# Nanobody substitutions against V-type ATP synthase subunit F

The target was V-type ATP synthase subunit F from an Acholeplasmataceae bacterium.

Target sequence: MKAIYALGNSKTVFLFQSIGIEAFLVTNEKAFNEKLKELTNAKIIIVAETLAPFLSDSQKYEKETYPIILFLPMEGKESGLGLEQLKKDVEKAIGIALLR

Starting nanobody, numbered sequentially along its chain: QVQLVESGGGSVQAGGSLRLSCAASGRTISGFLMAWFRQAPGKERENVAVISSSGSSTYYAESVKGRFTISRDNAKNTVYLQMNSLKPEDTAVYYCAALDVGRLRRIGDNNMDYWGQGTQVTVSS

Predicted complex (target, then binder):
Amino acid sequence: MKAIYALGNSKTVFLFQSIGIEAFLVTNEKAFNEKLKELTNAKIIIVAETLAPFLSDSQKYEKETYPIILFLPMEGKESGLGLEQLKKDVEKAIGIALLR
Amino acid sequence: QVQLVESGGGSVQAGGSLRLSCAASGRTISGFLMAWFRQAPGKERENVAVISSSGSSTYYAESVKGRFTISRDNAKNTVYLQMNSLKPEDTAVYYCAALDVGRLRRIGDNNMDYWGQGTQVTVSS
Repeated sequence: MKAIYALGNSKTVFLFQSIGIEAFLVTNEKAFNEKLKELTNAKIIIVAETLAPFLSDSQKYEKETYPIILFLPMEGKESGLGLEQLKKDVEKAIGIALLR
Repeated sequence: QVQLVESGGGSVQAGGSLRLSCAASGRTISGFLMAWFRQAPGKERENVAVISSSGSSTYYAESVKGRFTISRDNAKNTVYLQMNSLKPEDTAVYYCAALDVGRLRRIGDNNMDYWGQGTQVTVSS
């Protein structure tokens, strides 16, 4: 059972699949919030920071138990940010080697 | 520990311009997604503009698109909101907010980690 998923609004999110994290491309507020609801059994959901405006306050009361959200910068791939930086950011935030 | 202090609010006639500033202290804003929100009396607080931690991506509410511009100056630890072609509907308290990119959070917390005290903008017709 997968514990960590990634959501992004560009193809950069699929870099996470190279380290075993299932990734989804979501490009609008509806798709983003629907995918969040689908992933209620996840422990951590990594989210492109550019999707932060789509997270609505209404999510606060829909969840009794839910995953931890980690916002990360993913846009830097077009400007040279690499998979190694993404791995470092995740490992720094969660403090474990789930990314082996 | 980040403190955000807004300035630049005031009264202006419709069609006028104002520039809001948000000075941050305690930590550099270079690792933060920064945003402006506003709240008119009796209304829910709404997101107005967002700028990514790198500054390369921005988002605007439809009601302000083309009139407002968010920018950041990490060297001055400051975020700006340039407001042009102001309308009476823009009257509200404007808040600067910051989200610490790379920090674990639960859904159900505030979606921003730090908030300023707000600055009043009043647009008269």

All structures and effects on binding described here were computed by a model, and none was measured.

## L104R and R105Q

In the binder's CDR3, L104 lay against target I68, L70 and A93, while R105 packed on target I69 and F71 and made a backbone hydrogen bond with I69. With both replaced, the design ranked worse than the starting nanobody, which remained the baseline.

R104 reached only I68, and Q105 kept the hydrogen bond without the packing. A new charge probably suited this nonpolar surface poorly, although either substitution could have been responsible.

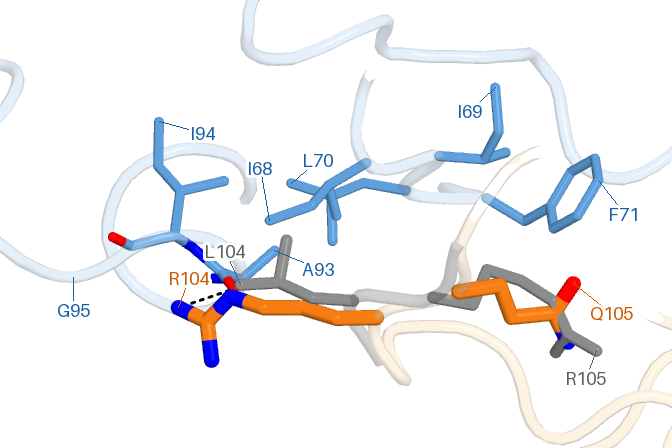
L104R and R105Q near target I68, I69, L70, F71 and A93, with old side chains gray, new ones orange and target residues blue. Here and below, any dashes link polar atoms that lie close in one sampled model; the text follows the consensus of the predictions, so the two can differ.

## R105L

The same arginine, which paired with the target strand at I69, was next changed alone to leucine. This design was a poorer predicted binder.

L105 only grazed target I68, and the backbone bond disappeared. Binder L104 also lost target A93, and binder I107 lost target Y66. Leucine apparently unsettled the loop, so hydrophobicity alone was not enough here.

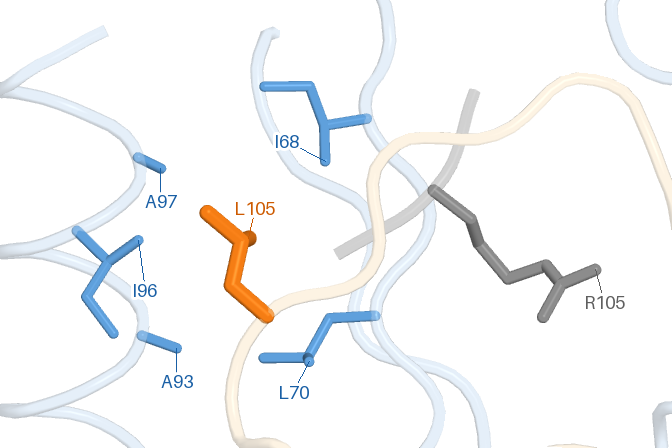
R105L near target I68, L70, A93 and I96, with the old binder laid onto the new pose.

## L33N and G102E

L33 in CDR1 rested on target E49, and G102 in CDR3 was hydrogen-bonded, backbone to backbone, with target F71. The double substitution ranked far worse.

The model could not place this nanobody reliably. Glycine allows a close approach between backbones that glutamate may have obstructed, but the loss of the leucine could also have mattered.

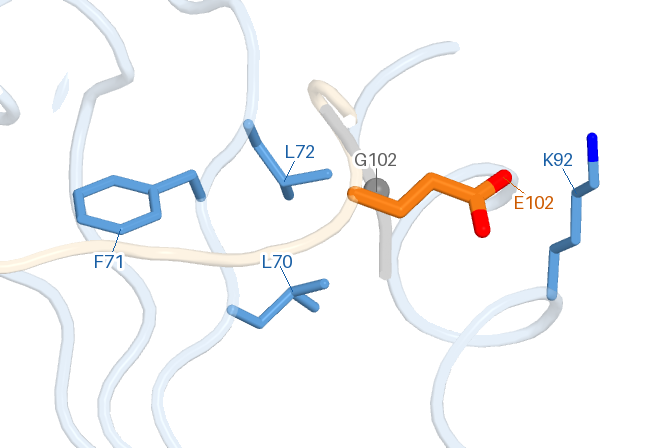
G102E near target L70, F71 and L72, with the variant laid onto the earlier design's pose.

## S54D, S56E and R106L

The CDR2 serines S54 and S56 both hydrogen-bonded to target E75, and R106 in CDR3 brushed target I68. Replacing all three gave a much poorer predicted binder.

No dependable pose emerged. Carboxylates in place of hydroxyl donors would be expected to repel E75, which is a plausible cause, though R106L was not separated from them.

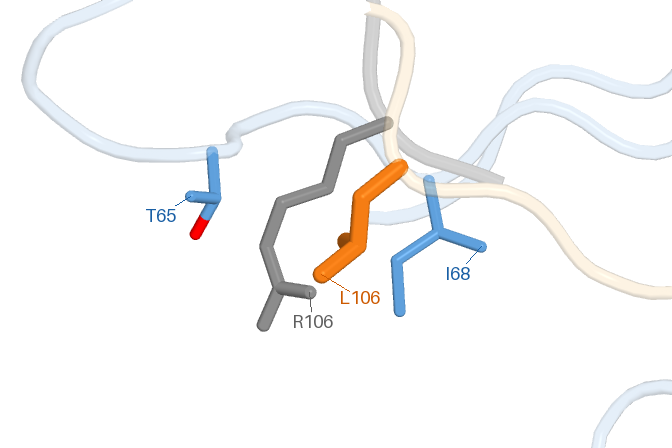
R106L near target T65 and I68.

## L104P and I107Y

L104 occupied the nonpolar patch at target I68, L70 and A93, while I107, further along CDR3, touched target Q59, Y66 and I69. The design was predicted to bind worse.

P104 kept L70 but shifted toward target I96 and A97. Y107 spread over target L36, L55, Y61, P67 and I69 and formed a backbone hydrogen bond with P67. These broader contacts brought no net benefit, perhaps because proline constrained the loop or tyrosine displaced it.

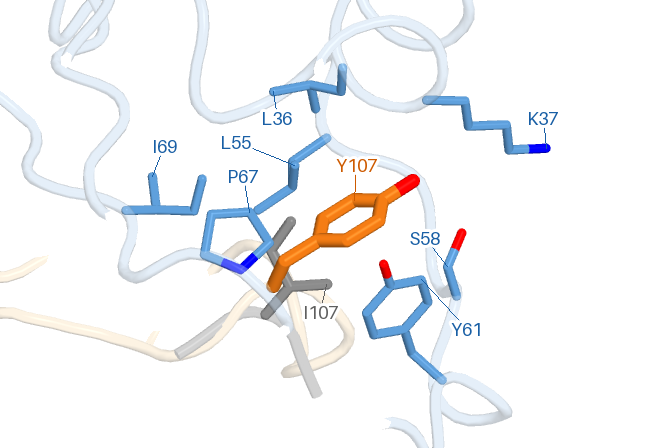
I107Y among target L36, L55, Y61, P67 and I69.

## S56H

Binder S56, one of the CDR2 hydrogen-bond partners of target E75, became histidine. The ranking was essentially unchanged, and the baseline stayed.

H56 made only marginal contact with E75. The lost bond seemed dispensable, probably because neighboring serines could still satisfy the carboxylate.

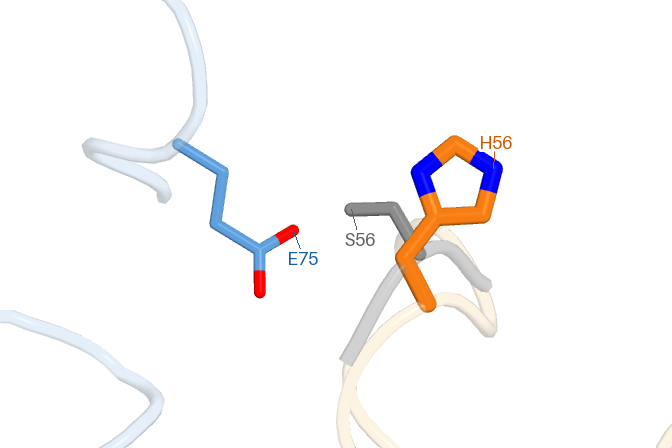
S56H beside target E75.

## V101L

V101 in CDR3 sat against target E49, L72 and P73. The leucine design was a better predicted binder and became the baseline.

L101 retained E49 and P73 and exchanged L72 for F71. Its extra carbon probably let it reach the aromatic residue and fill the site more snugly, without bringing in a polar group.

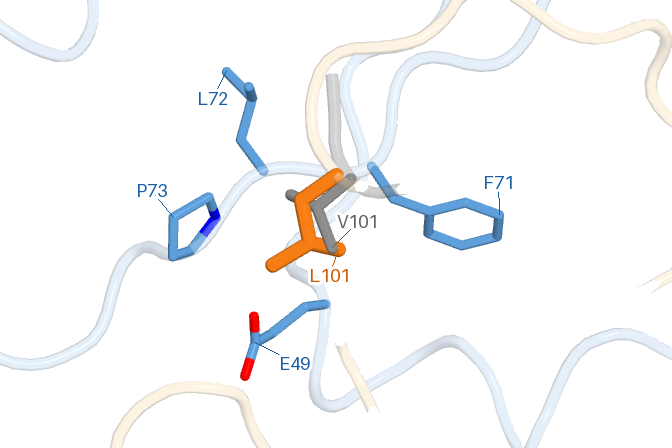
V101L among target E49, F71, L72 and P73.

## S53G

S53 in CDR2 hydrogen-bonded to target E49 through both its side chain and its backbone. With glycine there, the design ranked far below the baseline.

The model found no convincing arrangement of the complex. Glycine removed the hydroxyl and added flexibility, either of which could have undone the grip on E49. As the only change, it marked this serine as a likely anchor.

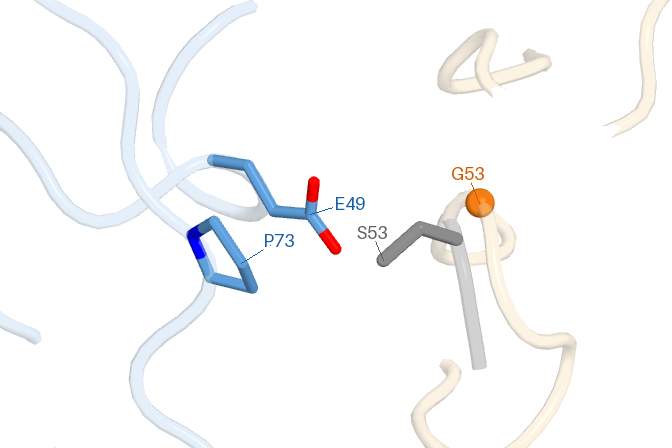
S53G near target E49 and P73.

## L99W and I107S

In the current baseline, CDR3 residue L99 contacted target F71, and I107 contacted target L36 and I69. The substituted design was predicted to bind far worse.

Its position on the target was uncertain. Tryptophan may have crowded F71, and serine may have left nonpolar surface uncovered, but the two effects could not be told apart.

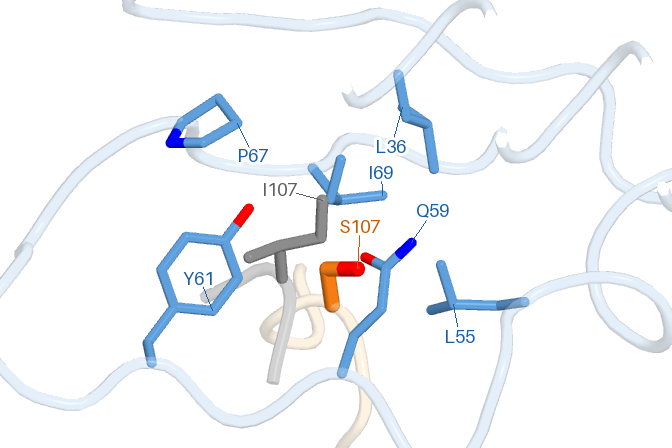
I107S near target L36, L55, Y61 and I69, with the variant laid onto the earlier design's pose.

## S56G and N111I

Binder S56 still donated a hydrogen bond to target E75, whereas N111 in CDR3 had no consistent partner in this baseline. The pair ranked better, and both substitutions were carried forward.

G56 scarcely met E75, but I111 settled against target A52, L55 and F71. Covering these hydrophobic residues was the likelier source of the gain, although a contribution from the glycine could not be excluded.

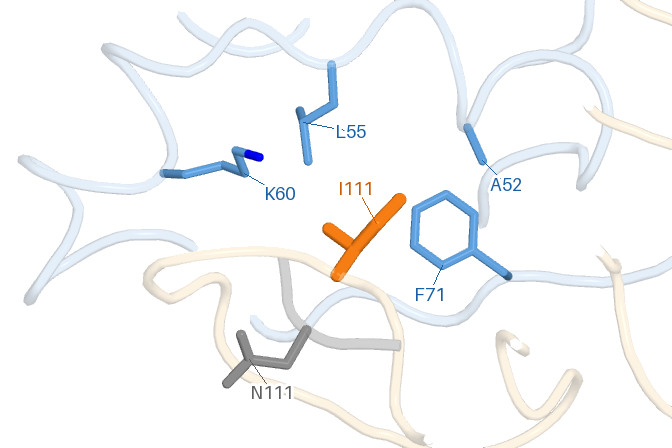
N111I near target A52, L55 and F71.

## D100E, D109R and M112Y

Among these CDR3 residues, D100 and M112 had no stable target contact, and D109 only skimmed target K60. The triple substitution was predicted to bind better and became the new baseline.

R109 packed against target E62, while E100 and Y112 remained without steady partners. Elsewhere, binder L33 gained target A52 and binder L104 gained target I44. A positive charge near E62 may have helped, as may a subtle reshaping of the loop, and no single substitution could be credited.

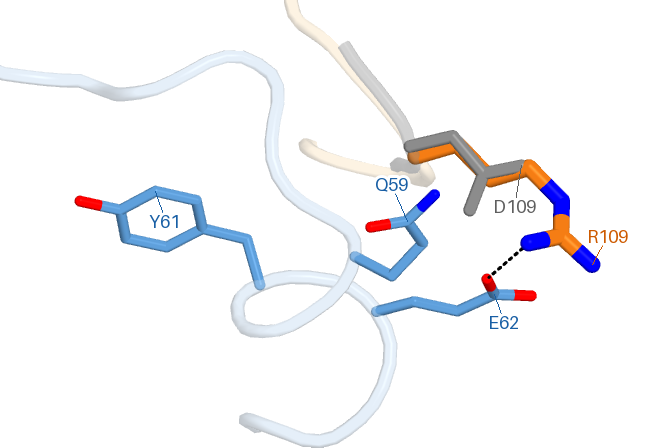
D109R near target Q59, Y61 and E62.

## S52T, I107P and N110S

S52 in CDR2 lay against target E49 and hydrogen-bonded to target E75. In CDR3, I107 now covered target L55, Y61, Y66 and I69, and N110 had no regular partner. The design ranked about level with the baseline and was not adopted.

T52 preserved the serine's interactions and added packing on target T50 and E75, and S110 hydrogen-bonded to target D57. However, P107 gave up L55, and binder R106 lost target I68. Gains and losses may have canceled.

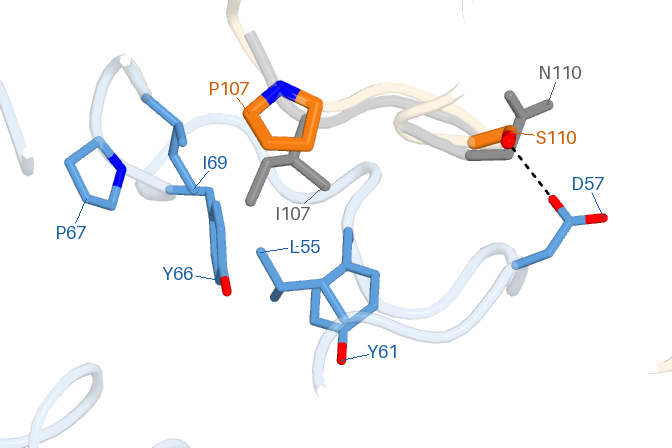
I107P and N110S near target L55, D57, Y61, Y66 and I69.

## Y59P, L101G and I107W

Y59 in CDR2 leaned on target P53, L101 filled the site between target E49, F71 and P73, and I107 occupied the patch around target Y66 and I69. Together, the substitutions made a poorer predicted binder.

P59 and G101 kept only faint contact with P53 and F71, respectively. W107 extended to target F32 and L36 but lost Y61. Binder S52 also lost its packing on E49, binder S57 a hydrogen bond to target E75, and binder L104 its contact with target I44. The tryptophan's reach apparently did not compensate for these losses.

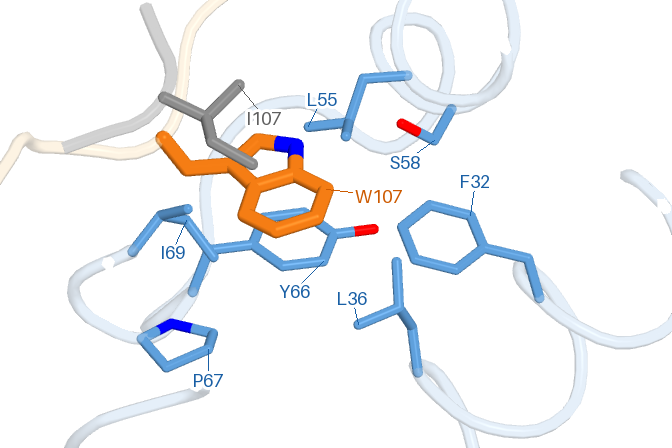
I107W among target F32, L36, L55, Y66 and I69.

## R106M

Binder R106, which by now packed on target I68, was changed to methionine. Predicted binding was about the same, so the arginine stayed.

M106 hardly reached I68. This suggested that neither the positive charge nor that packing contributed much.

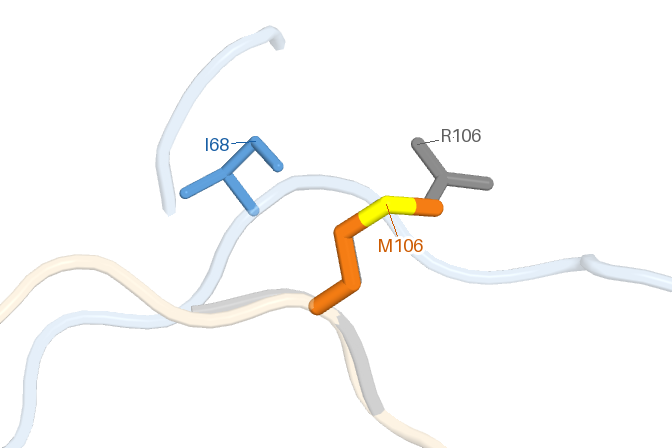
R106M beside target I68.

## R105H and I107V

Binder R105 supplied its backbone bond to target I69 and lay across I69 and F71, while I107 touched target L55, Y61, Y66 and I69. The design ranked neither clearly better nor worse, and the baseline was retained.

H105 kept the backbone bond and the F71 contact. V107 lost L55 and Y61 but gained a backbone hydrogen bond with Y66, and binder L33 lost target A52. Preserved strand pairing and the added bond may have offset the reduced packing.

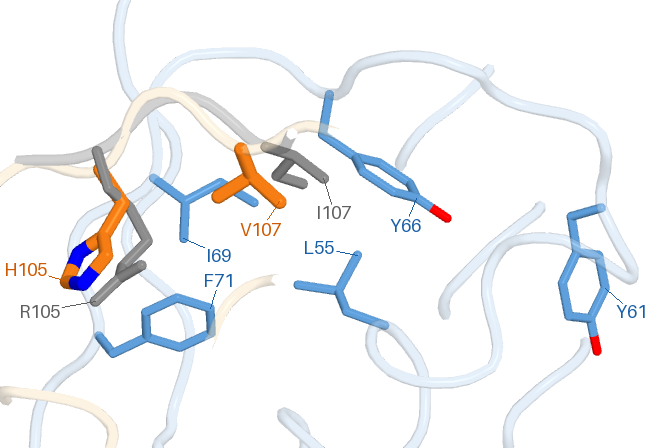
R105H and I107V near target L55, Y61, Y66, I69 and F71.

## S52N and L101Q

Binder S52 bridged target E49 and E75, and L101 made nonpolar contact with target E49, F71 and P73. The design with both amides was predicted to bind worse.

N52 hydrogen-bonded to both glutamates, and Q101 bonded to E49 while keeping P73. Yet position 101 lost F71, binder S54 lost its bond to E75, and binder S57 lost its backbone bond to E75. The new polar interactions seemed a poor trade for the established packing and serine network.

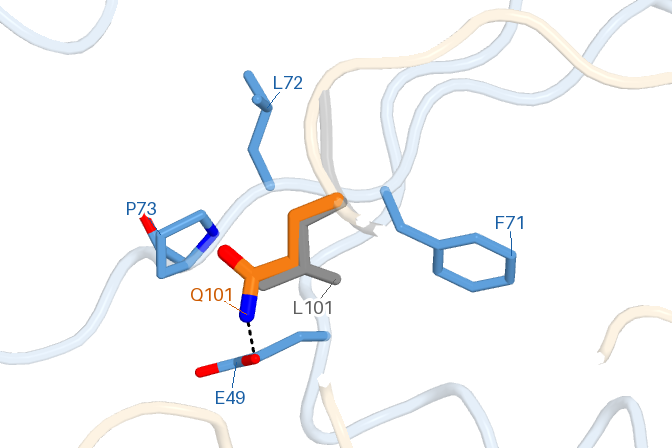
L101Q among target E49, F71, L72 and P73.

## The final design

The best design carried S56G, D100E, V101L, D109R, N111I and M112Y. It ranked far better than the starting nanobody, and its interface was predicted with confidence.

Final sequence: QVQLVESGGGSVQAGGSLRLSCAASGRTISGFLMAWFRQAPGKERENVAVISSSGGSTYYAESVKGRFTISRDNAKNTVYLQMNSLKPEDTAVYYCAALELGRLRRIGRNIYDYWGQGTQVTVSS

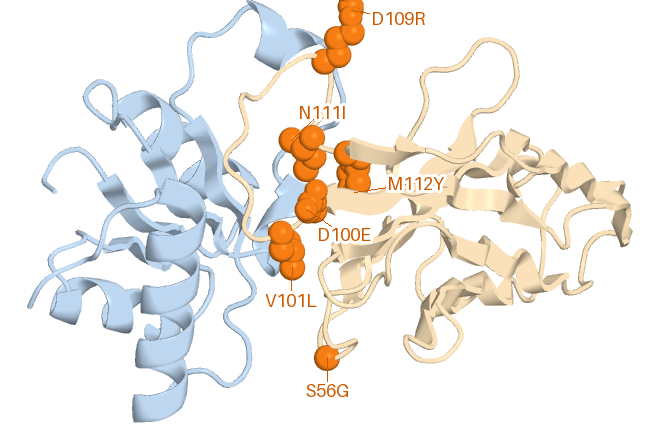
The final complex, with the target pale blue, the binder pale orange and side chains that differ from the start as orange spheres.

## What the predictions favored at this target

The predictions favored a CDR3 that paired with the target's strand, through backbone bonds from binder G102 to target F71 and from binder R105 to target I69. Histidine at 105 preserved this pairing in a design that held its rank, whereas leucine disrupted it.

Around the strand, medium-sized aliphatic side chains fared best: binder L99, L101 and I111 around target F71, L104 on the patch at target I68, L70 and A93, and I107 near target Y66 and I69. Designs with valine or proline at 107 held level. Those with aromatic residues at 99 or 107, serine at 107, glycine or glutamine at 101, or arginine or proline at 104 ranked worse, always alongside other substitutions.

Target E49 and E75 were best served by small hydroxyl donors in CDR2, notably binder S53, together with S52, S54 and S57. Binder L33 and Y59 added packing on target A52 and P53, respectively, and binder R109 met target E62. Binder positions 56 and 106 showed some freedom. The predictions argued against removing the S53 side chain and, less directly, against placing acids beside target E75 or enlarging binder G102.